An arginine stood out from a strand of the target, with an aspartate and a pair of leucines just before it and a helix nearby. This surface, on a DDE family transposase from Paracoccaceae (possibly one domain of it), was the site for a 118-residue nanobody. All structures and effects described here were computed, and none was measured.

Target sequence: MLRIDAGFHSATLLAGLEARGINYVSRLRANPALDREAAPHMKRPVEGRPAPPRMWLRELRYQAETWDRARLVILVVKEREDDLLLDRFFLVTSLTLAEMSREDILEHYRARGTAEGHMAS

Starting nanobody, numbered sequentially: QVKLEESGGGLVQAGGSLRLSCAASGRTFDIYIMGWFRQTPGKERELVAAIDNYGIYTHYADSVKGRFTISRDNAKSTVYLQMNSLKPEDTAVYYCAAREEFGGYDYWGPGTQVTVSS

The starting binder set CDR2 against the target's Ala30, Asp35 and Arg88, and CDR3 against its Arg80, Asp87 and Phe89. It served as the first lead.

## Mutant 1: E101L+G103P

In CDR3, the binder's Glu101 formed a salt bridge with target Arg27, and the backbone of Gly103 hydrogen-bonded to target Arg80. Replacing both was predicted to be severely damaging, and no reliable complex emerged. Leucine lacks the charge, while proline restricts the backbone, so either could have been responsible.

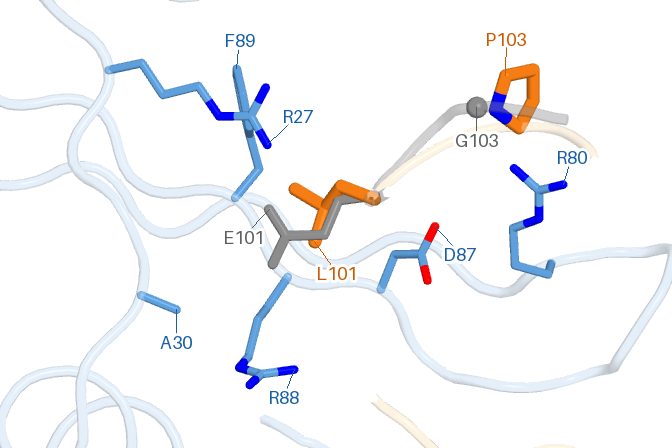
E101L+G103P overlaid on the earlier complex near Arg27 and Arg80, with old side chains gray, new ones orange and target residues blue. Only one of the repeated predictions is pictured each time, with dashes for its possible hydrogen bonds; some don't hold up in repeat predictions, and the text doesn't count them.

## Mutant 2: I56K

The binder's Ile56, in CDR2, rested against target Asp35. Lysine was predicted to be tolerated, without gain, so the lead stood. It only grazed Asp35, and the opposite charges formed no salt bridge.

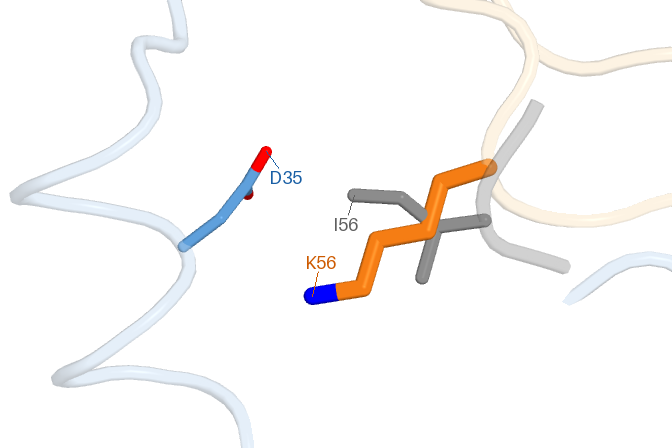
I56K beside target Asp35.

## Mutant 3: Y54I+H59Y+E101S

The binder's Tyr54 lay on target Ala30 and hydrogen-bonded to its backbone, His59 met target Leu84 and Leu85, and Glu101 paired with target Arg27. The prediction was of heavy damage, with no dependable binding mode. An aromatic ring and a charge had both gone, and their effects could not be separated.

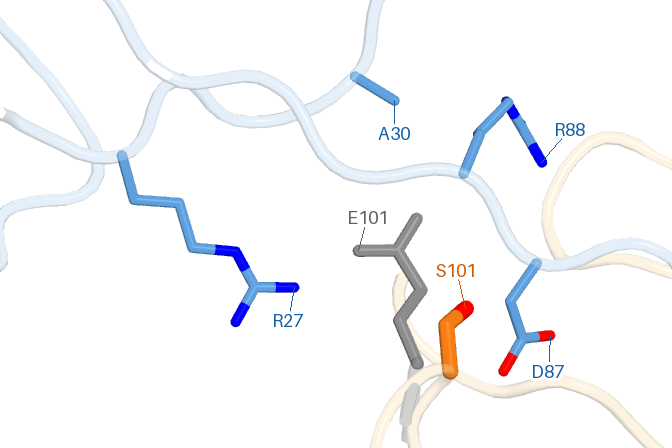
E101S superimposed on the earlier complex near target Arg27, Asp87 and Arg88.

## Mutant 4: D52A+Y54F

In CDR2, the binder's Asp52 made a salt bridge with target Arg88, while Tyr54 engaged target Ala30. This pair was predicted to be advantageous and became the current lead. Ala52 only brushed target Leu85, but Phe54 spread across target Ala30, Asn31 and Pro32. The binder's Ile56 also reached Pro32, and Tyr57 gained a hydrogen bond to the Asp35 backbone. Closer packing against the helix may have outweighed the lost polar contacts.

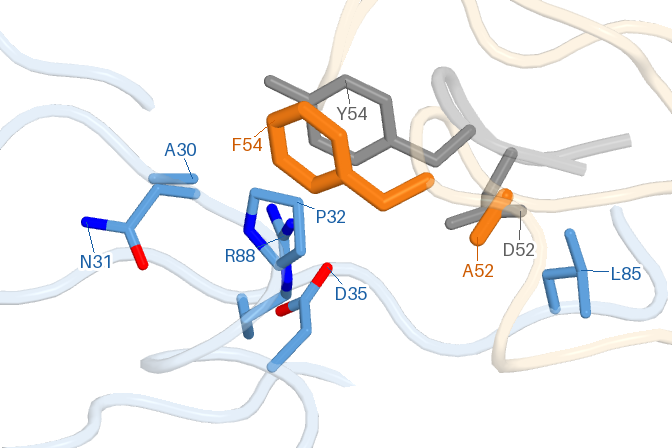
D52A+Y54F with target Ala30, Asn31, Pro32, Leu85 and Arg88.

## Mutant 5: Y105P

The binder's Tyr105, late in CDR3, leaned on target Asp83. Proline was predicted to be damaging. It kept no lasting contact, and the nanobody shifted, taking Tyr57 off target Asp35 and His59 off target Leu84. The tyrosine may have helped to set the binding angle.

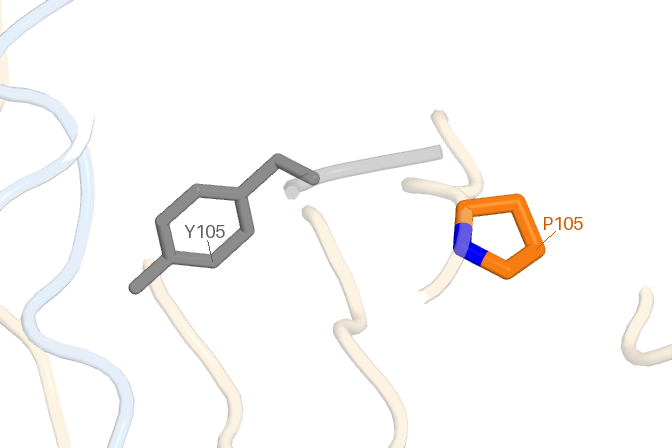
Y105P, with the old binder superimposed on the new position.

## Mutant 6: Y105K

Lysine next replaced the same Tyr105 beside target Asp83. It too was predicted to be damaging. Lys105 found no stable partner, the binder moved, and its Arg99 lost a salt bridge to target Asp87. Similar results from such different residues suggested that losing the tyrosine was the common cause.

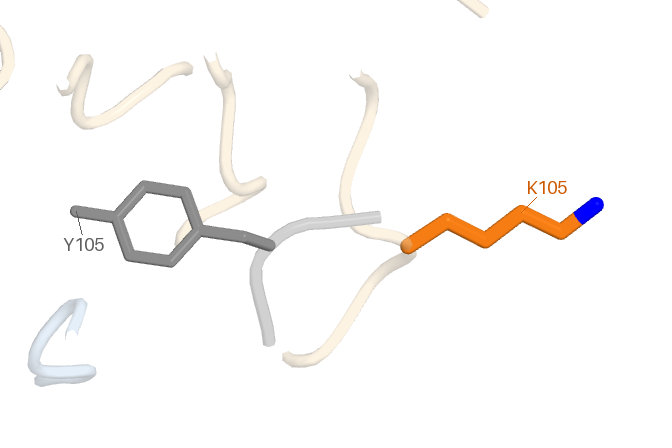
Y105K, with the previous binder aligned to the new placement.

## Mutant 7: N53P+R99G

The binder's Asn53 hydrogen-bonded to target Arg88. Its Arg99 lay against the like-charged target Arg80 and formed salt bridges with Asp83 and Asp87. Severe damage was predicted, and the complex could not be modelled with confidence. Both loops had lost polar side chains, and proline and glycine could also have altered their shapes.

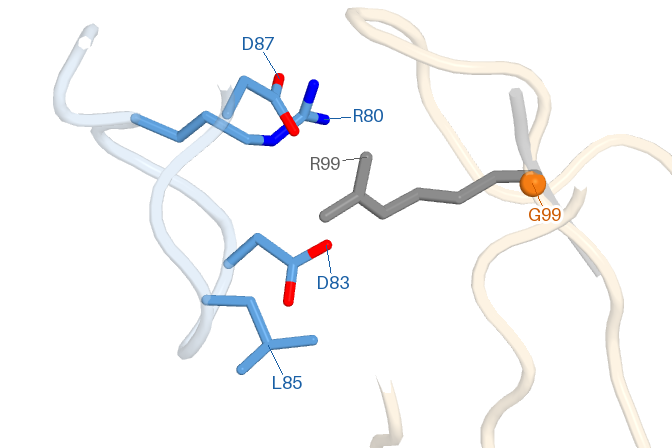
R99G overlaid on the earlier complex among target Arg80, Asp83, Leu85 and Asp87.

## Mutant 8: I51Y

The binder's Ile51, in CDR2, made only glancing contact with target Leu85. Tyrosine was predicted to be advantageous, and this mutant became the current lead. Tyr51 itself had no persistent target contact. However, the binder's Asn53 and Phe54 now met target Asp35 as Tyr57 left it, and framework Leu47 replaced Ala50 against Leu85. The benefit was probably indirect, through a reseating of CDR2.

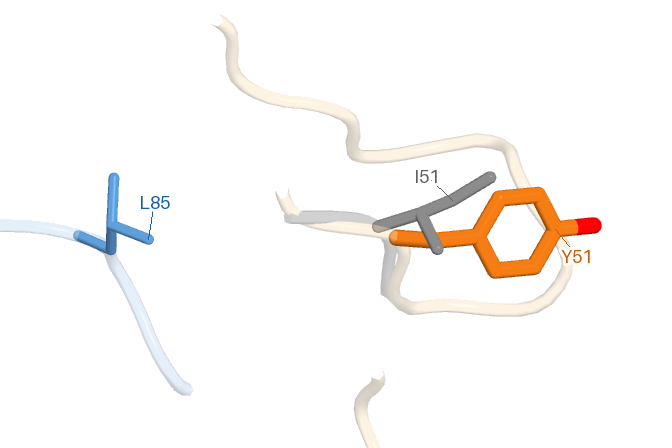
I51Y near target Leu85.

## Mutant 9: N53L+Y57H

The binder's Asn53 touched target Asp35 and hydrogen-bonded to Arg88. Its Tyr57 covered target Met42 and Leu86 and hydrogen-bonded to the Leu86 backbone. The mutant was predicted to be highly damaging and gave no credible complex. Leucine cannot make the asparagine's hydrogen bond, and histidine may have been too short to replace tyrosine.

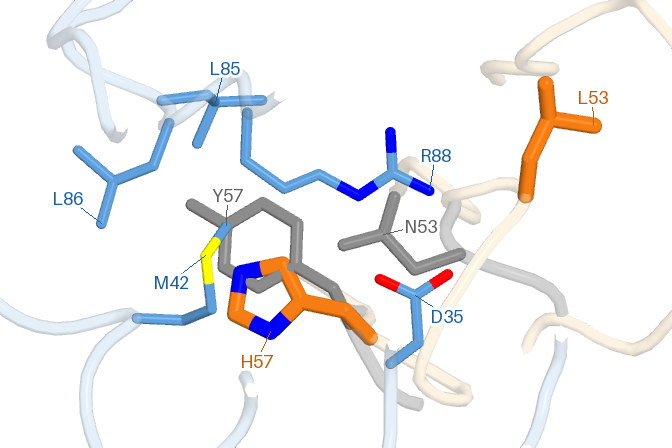
N53L+Y57H overlaid on the earlier complex near target Asp35, Met42, Leu86 and Arg88.

## Mutant 10: I33Y+N53K

The binder's Ile33, in CDR1, skimmed target Asp87, while Asn53 met Asp35 and Arg88. These substitutions were predicted to be severely damaging, leaving the binder's placement unresolved. Lysine may have been repelled by Arg88, or the larger tyrosine may have crowded the interface.

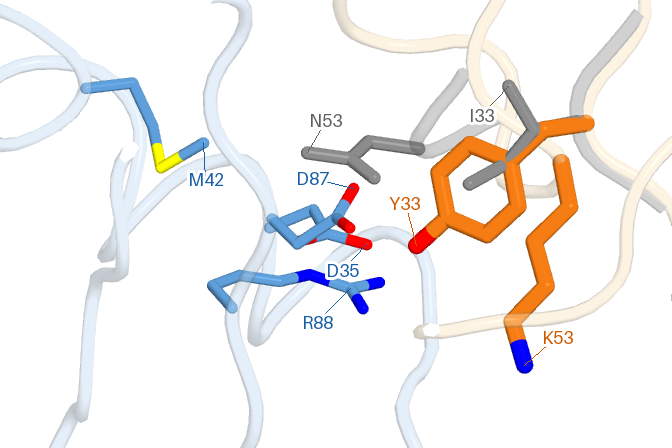
I33Y+N53K superimposed on the earlier complex near target Asp35, Asp87 and Arg88.

## Mutant 11: I33E+E101F+F102M

The binder's Ile33 bordered target Asp87, and Glu101 now paired with Arg88, despite lying near that aspartate. Its Phe102 nestled against target Lys78, Asp87, Arg88 and Phe89, with a backbone hydrogen bond to Asp87. The predicted damage was large, and no trustworthy arrangement was found. A new acid near Asp87, a lost salt bridge and a lost ring were all plausible causes.

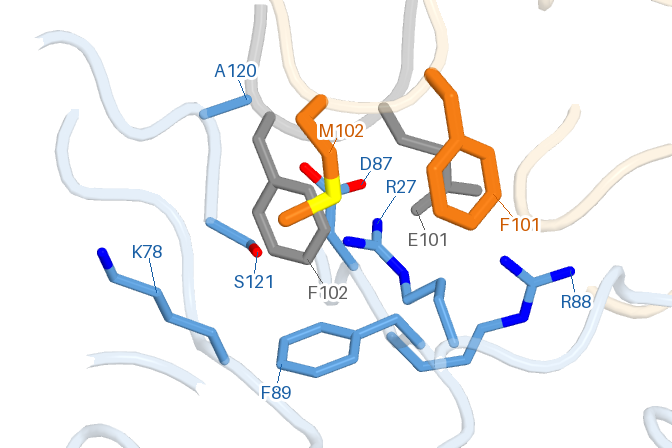
E101F+F102M overlaid on the earlier complex near target Lys78, Asp87, Arg88 and Phe89.

## Mutant 12: F54H+R99K

The binder's Phe54 covered target Ala30, Asn31, Pro32 and Asp35, while Arg99 lay on Arg80 and paired with Asp87. Though chemically modest, the substitutions were predicted to be very damaging, with no well-defined complex. Histidine is more polar than phenylalanine, and lysine lacks arginine's flat guanidinium group; either difference may have mattered.

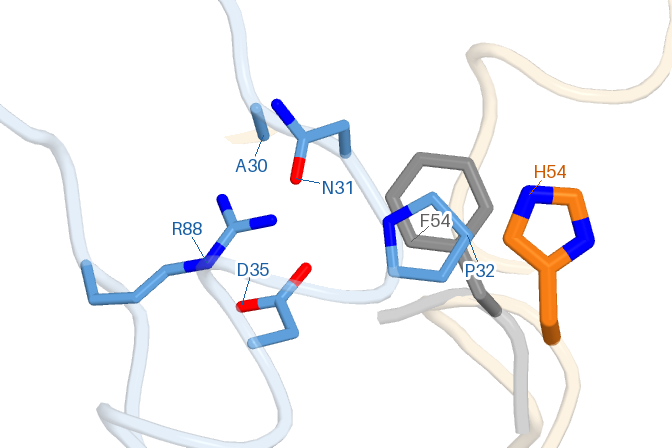
F54H superimposed on the earlier complex beside target Ala30, Asn31, Pro32 and Asp35.

## Mutant 13: Y57D+R99K+G103N

The binder's Tyr57 contacted target Met42 and Leu86, Arg99 paired with Asp87, and the Gly103 backbone bonded to Arg80. This combination was predicted to be severely damaging and yielded no convincing model. Aspartate seemed ill suited to the nonpolar patch, although its share of the loss was unknown.

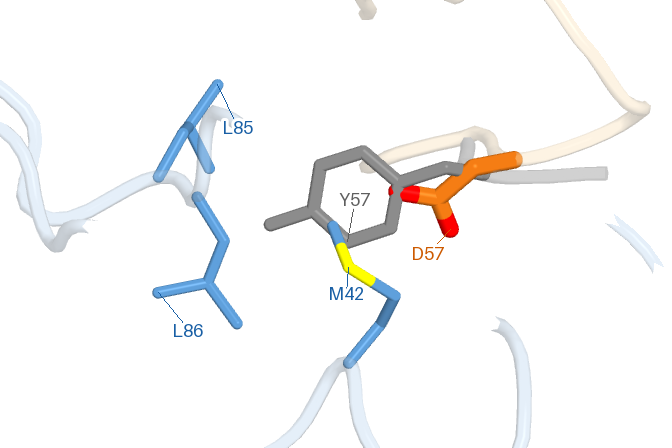
Y57D overlaid on the earlier complex near target Met42, Leu85 and Leu86.

## Mutant 14: Y57K

Here the binder's Tyr57, on target Met42 and Leu86, was changed alone. Lysine was predicted to be highly damaging. It merely brushed target Leu85, the nanobody shifted, and Asn53 lost its hydrogen bond to target Arg88. As the histidine and aspartate mutants also suggested, this patch seemed to need tyrosine's broad ring and long reach.

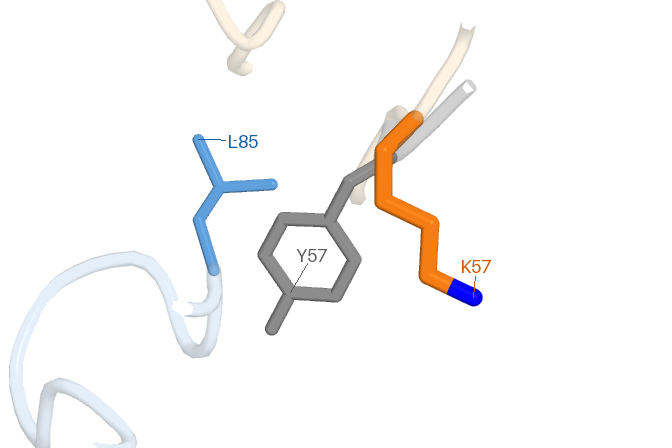
Y57K near target Leu85, with the old binder superimposed on the new position.

## Mutant 15: T58I

The binder's Thr58, in CDR2, had no regular contact with the target. Isoleucine was predicted to be tolerated, with essentially no change, and was not carried forward. It also stayed clear of the target, which probably explained the indifference.

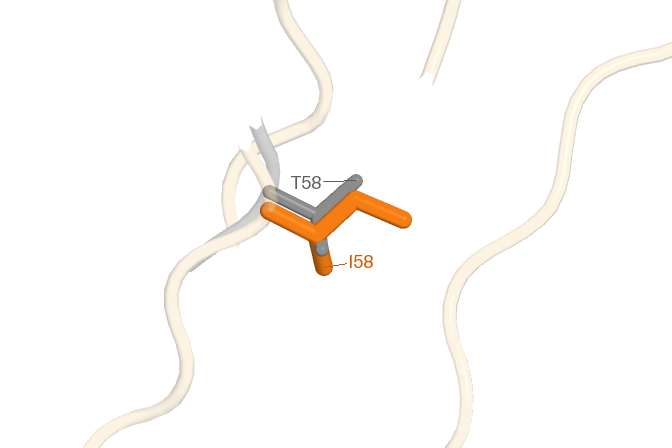
T58I, with no target residue close enough to be shown.

## Mutant 16: R99I+E101D+Y105L

The binder's Arg99 paired with target Asp87, Glu101 paired with Arg88, and Tyr105 now only grazed Asp83. Changing all three was predicted to be severely damaging. Asp101 kept its salt bridge and Ile99 still touched target Arg80, but Leu105 had no stable partner. The salt bridge to Asp87 disappeared, as did Phe102's backbone hydrogen bond to it, suggesting a weakened hold on that strand.

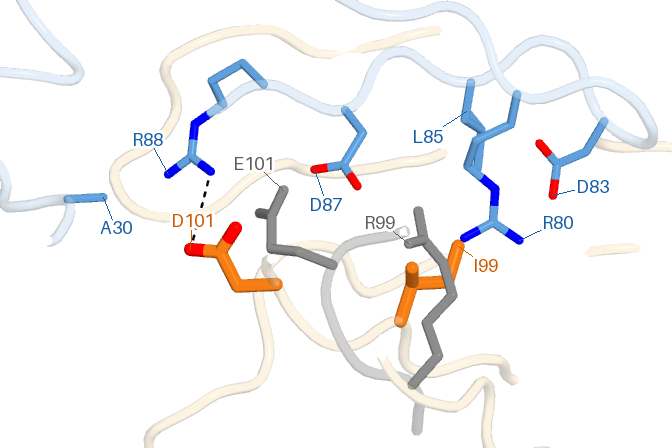
R99I+E101D near target Arg80, Asp87 and Arg88.

## Mutant 17: F54Y

This substitution restored the binder's original tyrosine where Phe54 lay on target Ala30, Asn31, Pro32 and Asp35. It was predicted to be highly damaging, and no reliable complex remained. The starting design had accommodated tyrosine, so the hydroxyl perhaps became unwelcome only once Tyr51 and Ala52 were present.

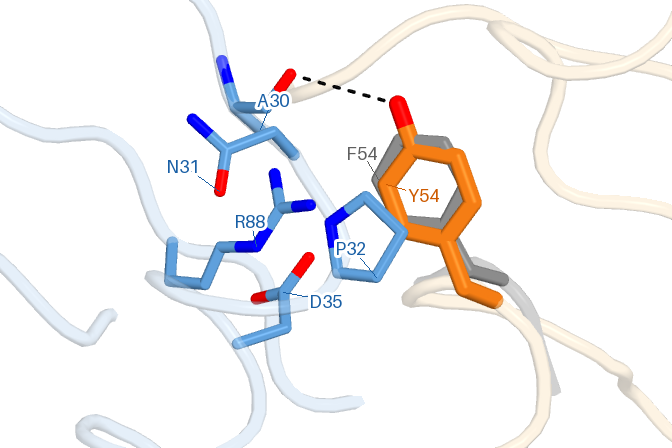
F54Y overlaid on the earlier complex beside target Ala30, Asn31, Pro32 and Asp35.

## Mutant 18: I56Y+E100R+G103S

The binder's Ile56 lay along target Pro32, Asp35 and Arg36, Glu100 had no consistent target contact, and the Gly103 backbone bonded to target Arg80. Together the substitutions were predicted to be advantageous, and they entered the current lead. Tyr56 kept the helix contacts and extended to Ala39. Arg100 stayed off the target, Ser103 preserved the backbone bond, and Glu101 settled against target Asp87. Wider coverage of the helix was a plausible reason, though no substitution was tested alone.

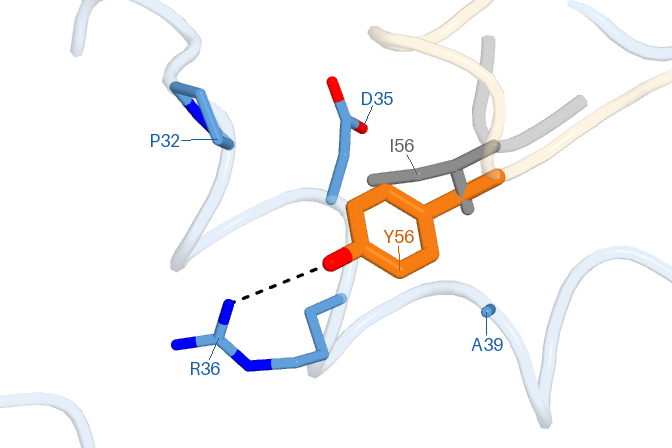
I56Y along target Pro32, Asp35, Arg36 and Ala39.

## Mutant 19: I33Y+F102M

The binder's Ile33 skirted target Asp87, and Phe102 sat against Lys78, Asp87, Arg88 and Phe89. The pair was predicted to be severely damaging. Tyr33 gained a hydrogen bond to Asp87, and Met102 kept most of the old contacts, though not the one with Arg88. The binder nevertheless shifted, pulling Asn53 from Asp35 and Arg88. The local gain apparently could not offset the disturbed fit.

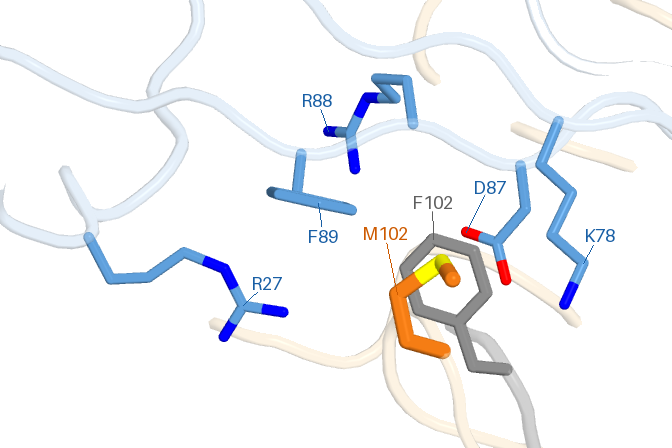
F102M among target Lys78, Asp87, Arg88 and Phe89.

## What the target favored

The best design was mutant 18, which carried I51Y, D52A, Y54F, I56Y, E100R and G103S. It was predicted to be far better than the start, with a confidently modelled interface.

Final sequence: QVKLEESGGGLVQAGGSLRLSCAASGRTFDIYIMGWFRQTPGKERELVAAYANFGYYTHYADSVKGRFTISRDNAKSTVYLQMNSLKPEDTAVYYCAARREFSGYDYWGPGTQVTVSS

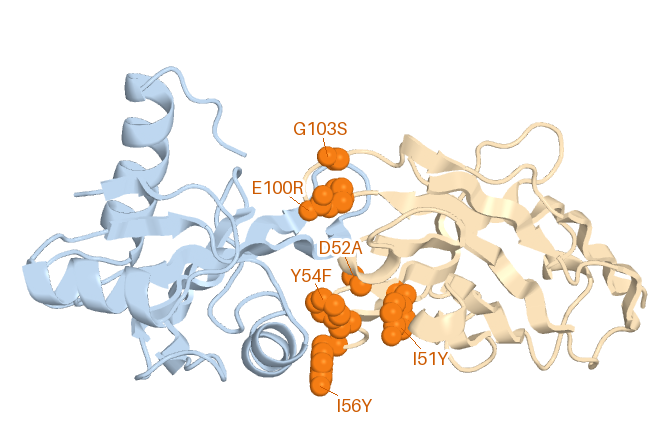
The final complex, with the target pale blue, the binder pale orange and side chains that differ from the start as orange spheres.

The predictions favored aromatic side chains in the binder's CDR2: Phe54 on target Ala30 to Pro32, Tyr56 along the helix, and Tyr57 on Met42 and Leu86. Tyr51 appeared to help indirectly, while Leu47 and His59 covered target Leu85.

Along the target's strands, the favored binder offered Asn53 and an acidic residue 101 to Arg88, Arg99 to Asp87, and Phe102 to Lys78 and Phe89. It also kept backbone hydrogen bonds from positions 102 and 103. Evidence for these preferences came from combined substitutions and was less certain.

The predictions argued most directly against lysine at 57, tyrosine at 54 in the remodelled CDR2, and proline or lysine at 105. Every mutant that altered position 33, 53, 99, 101 or 102 also fared much worse, so the predictions favored preserving these residues while extending the packing on the helix.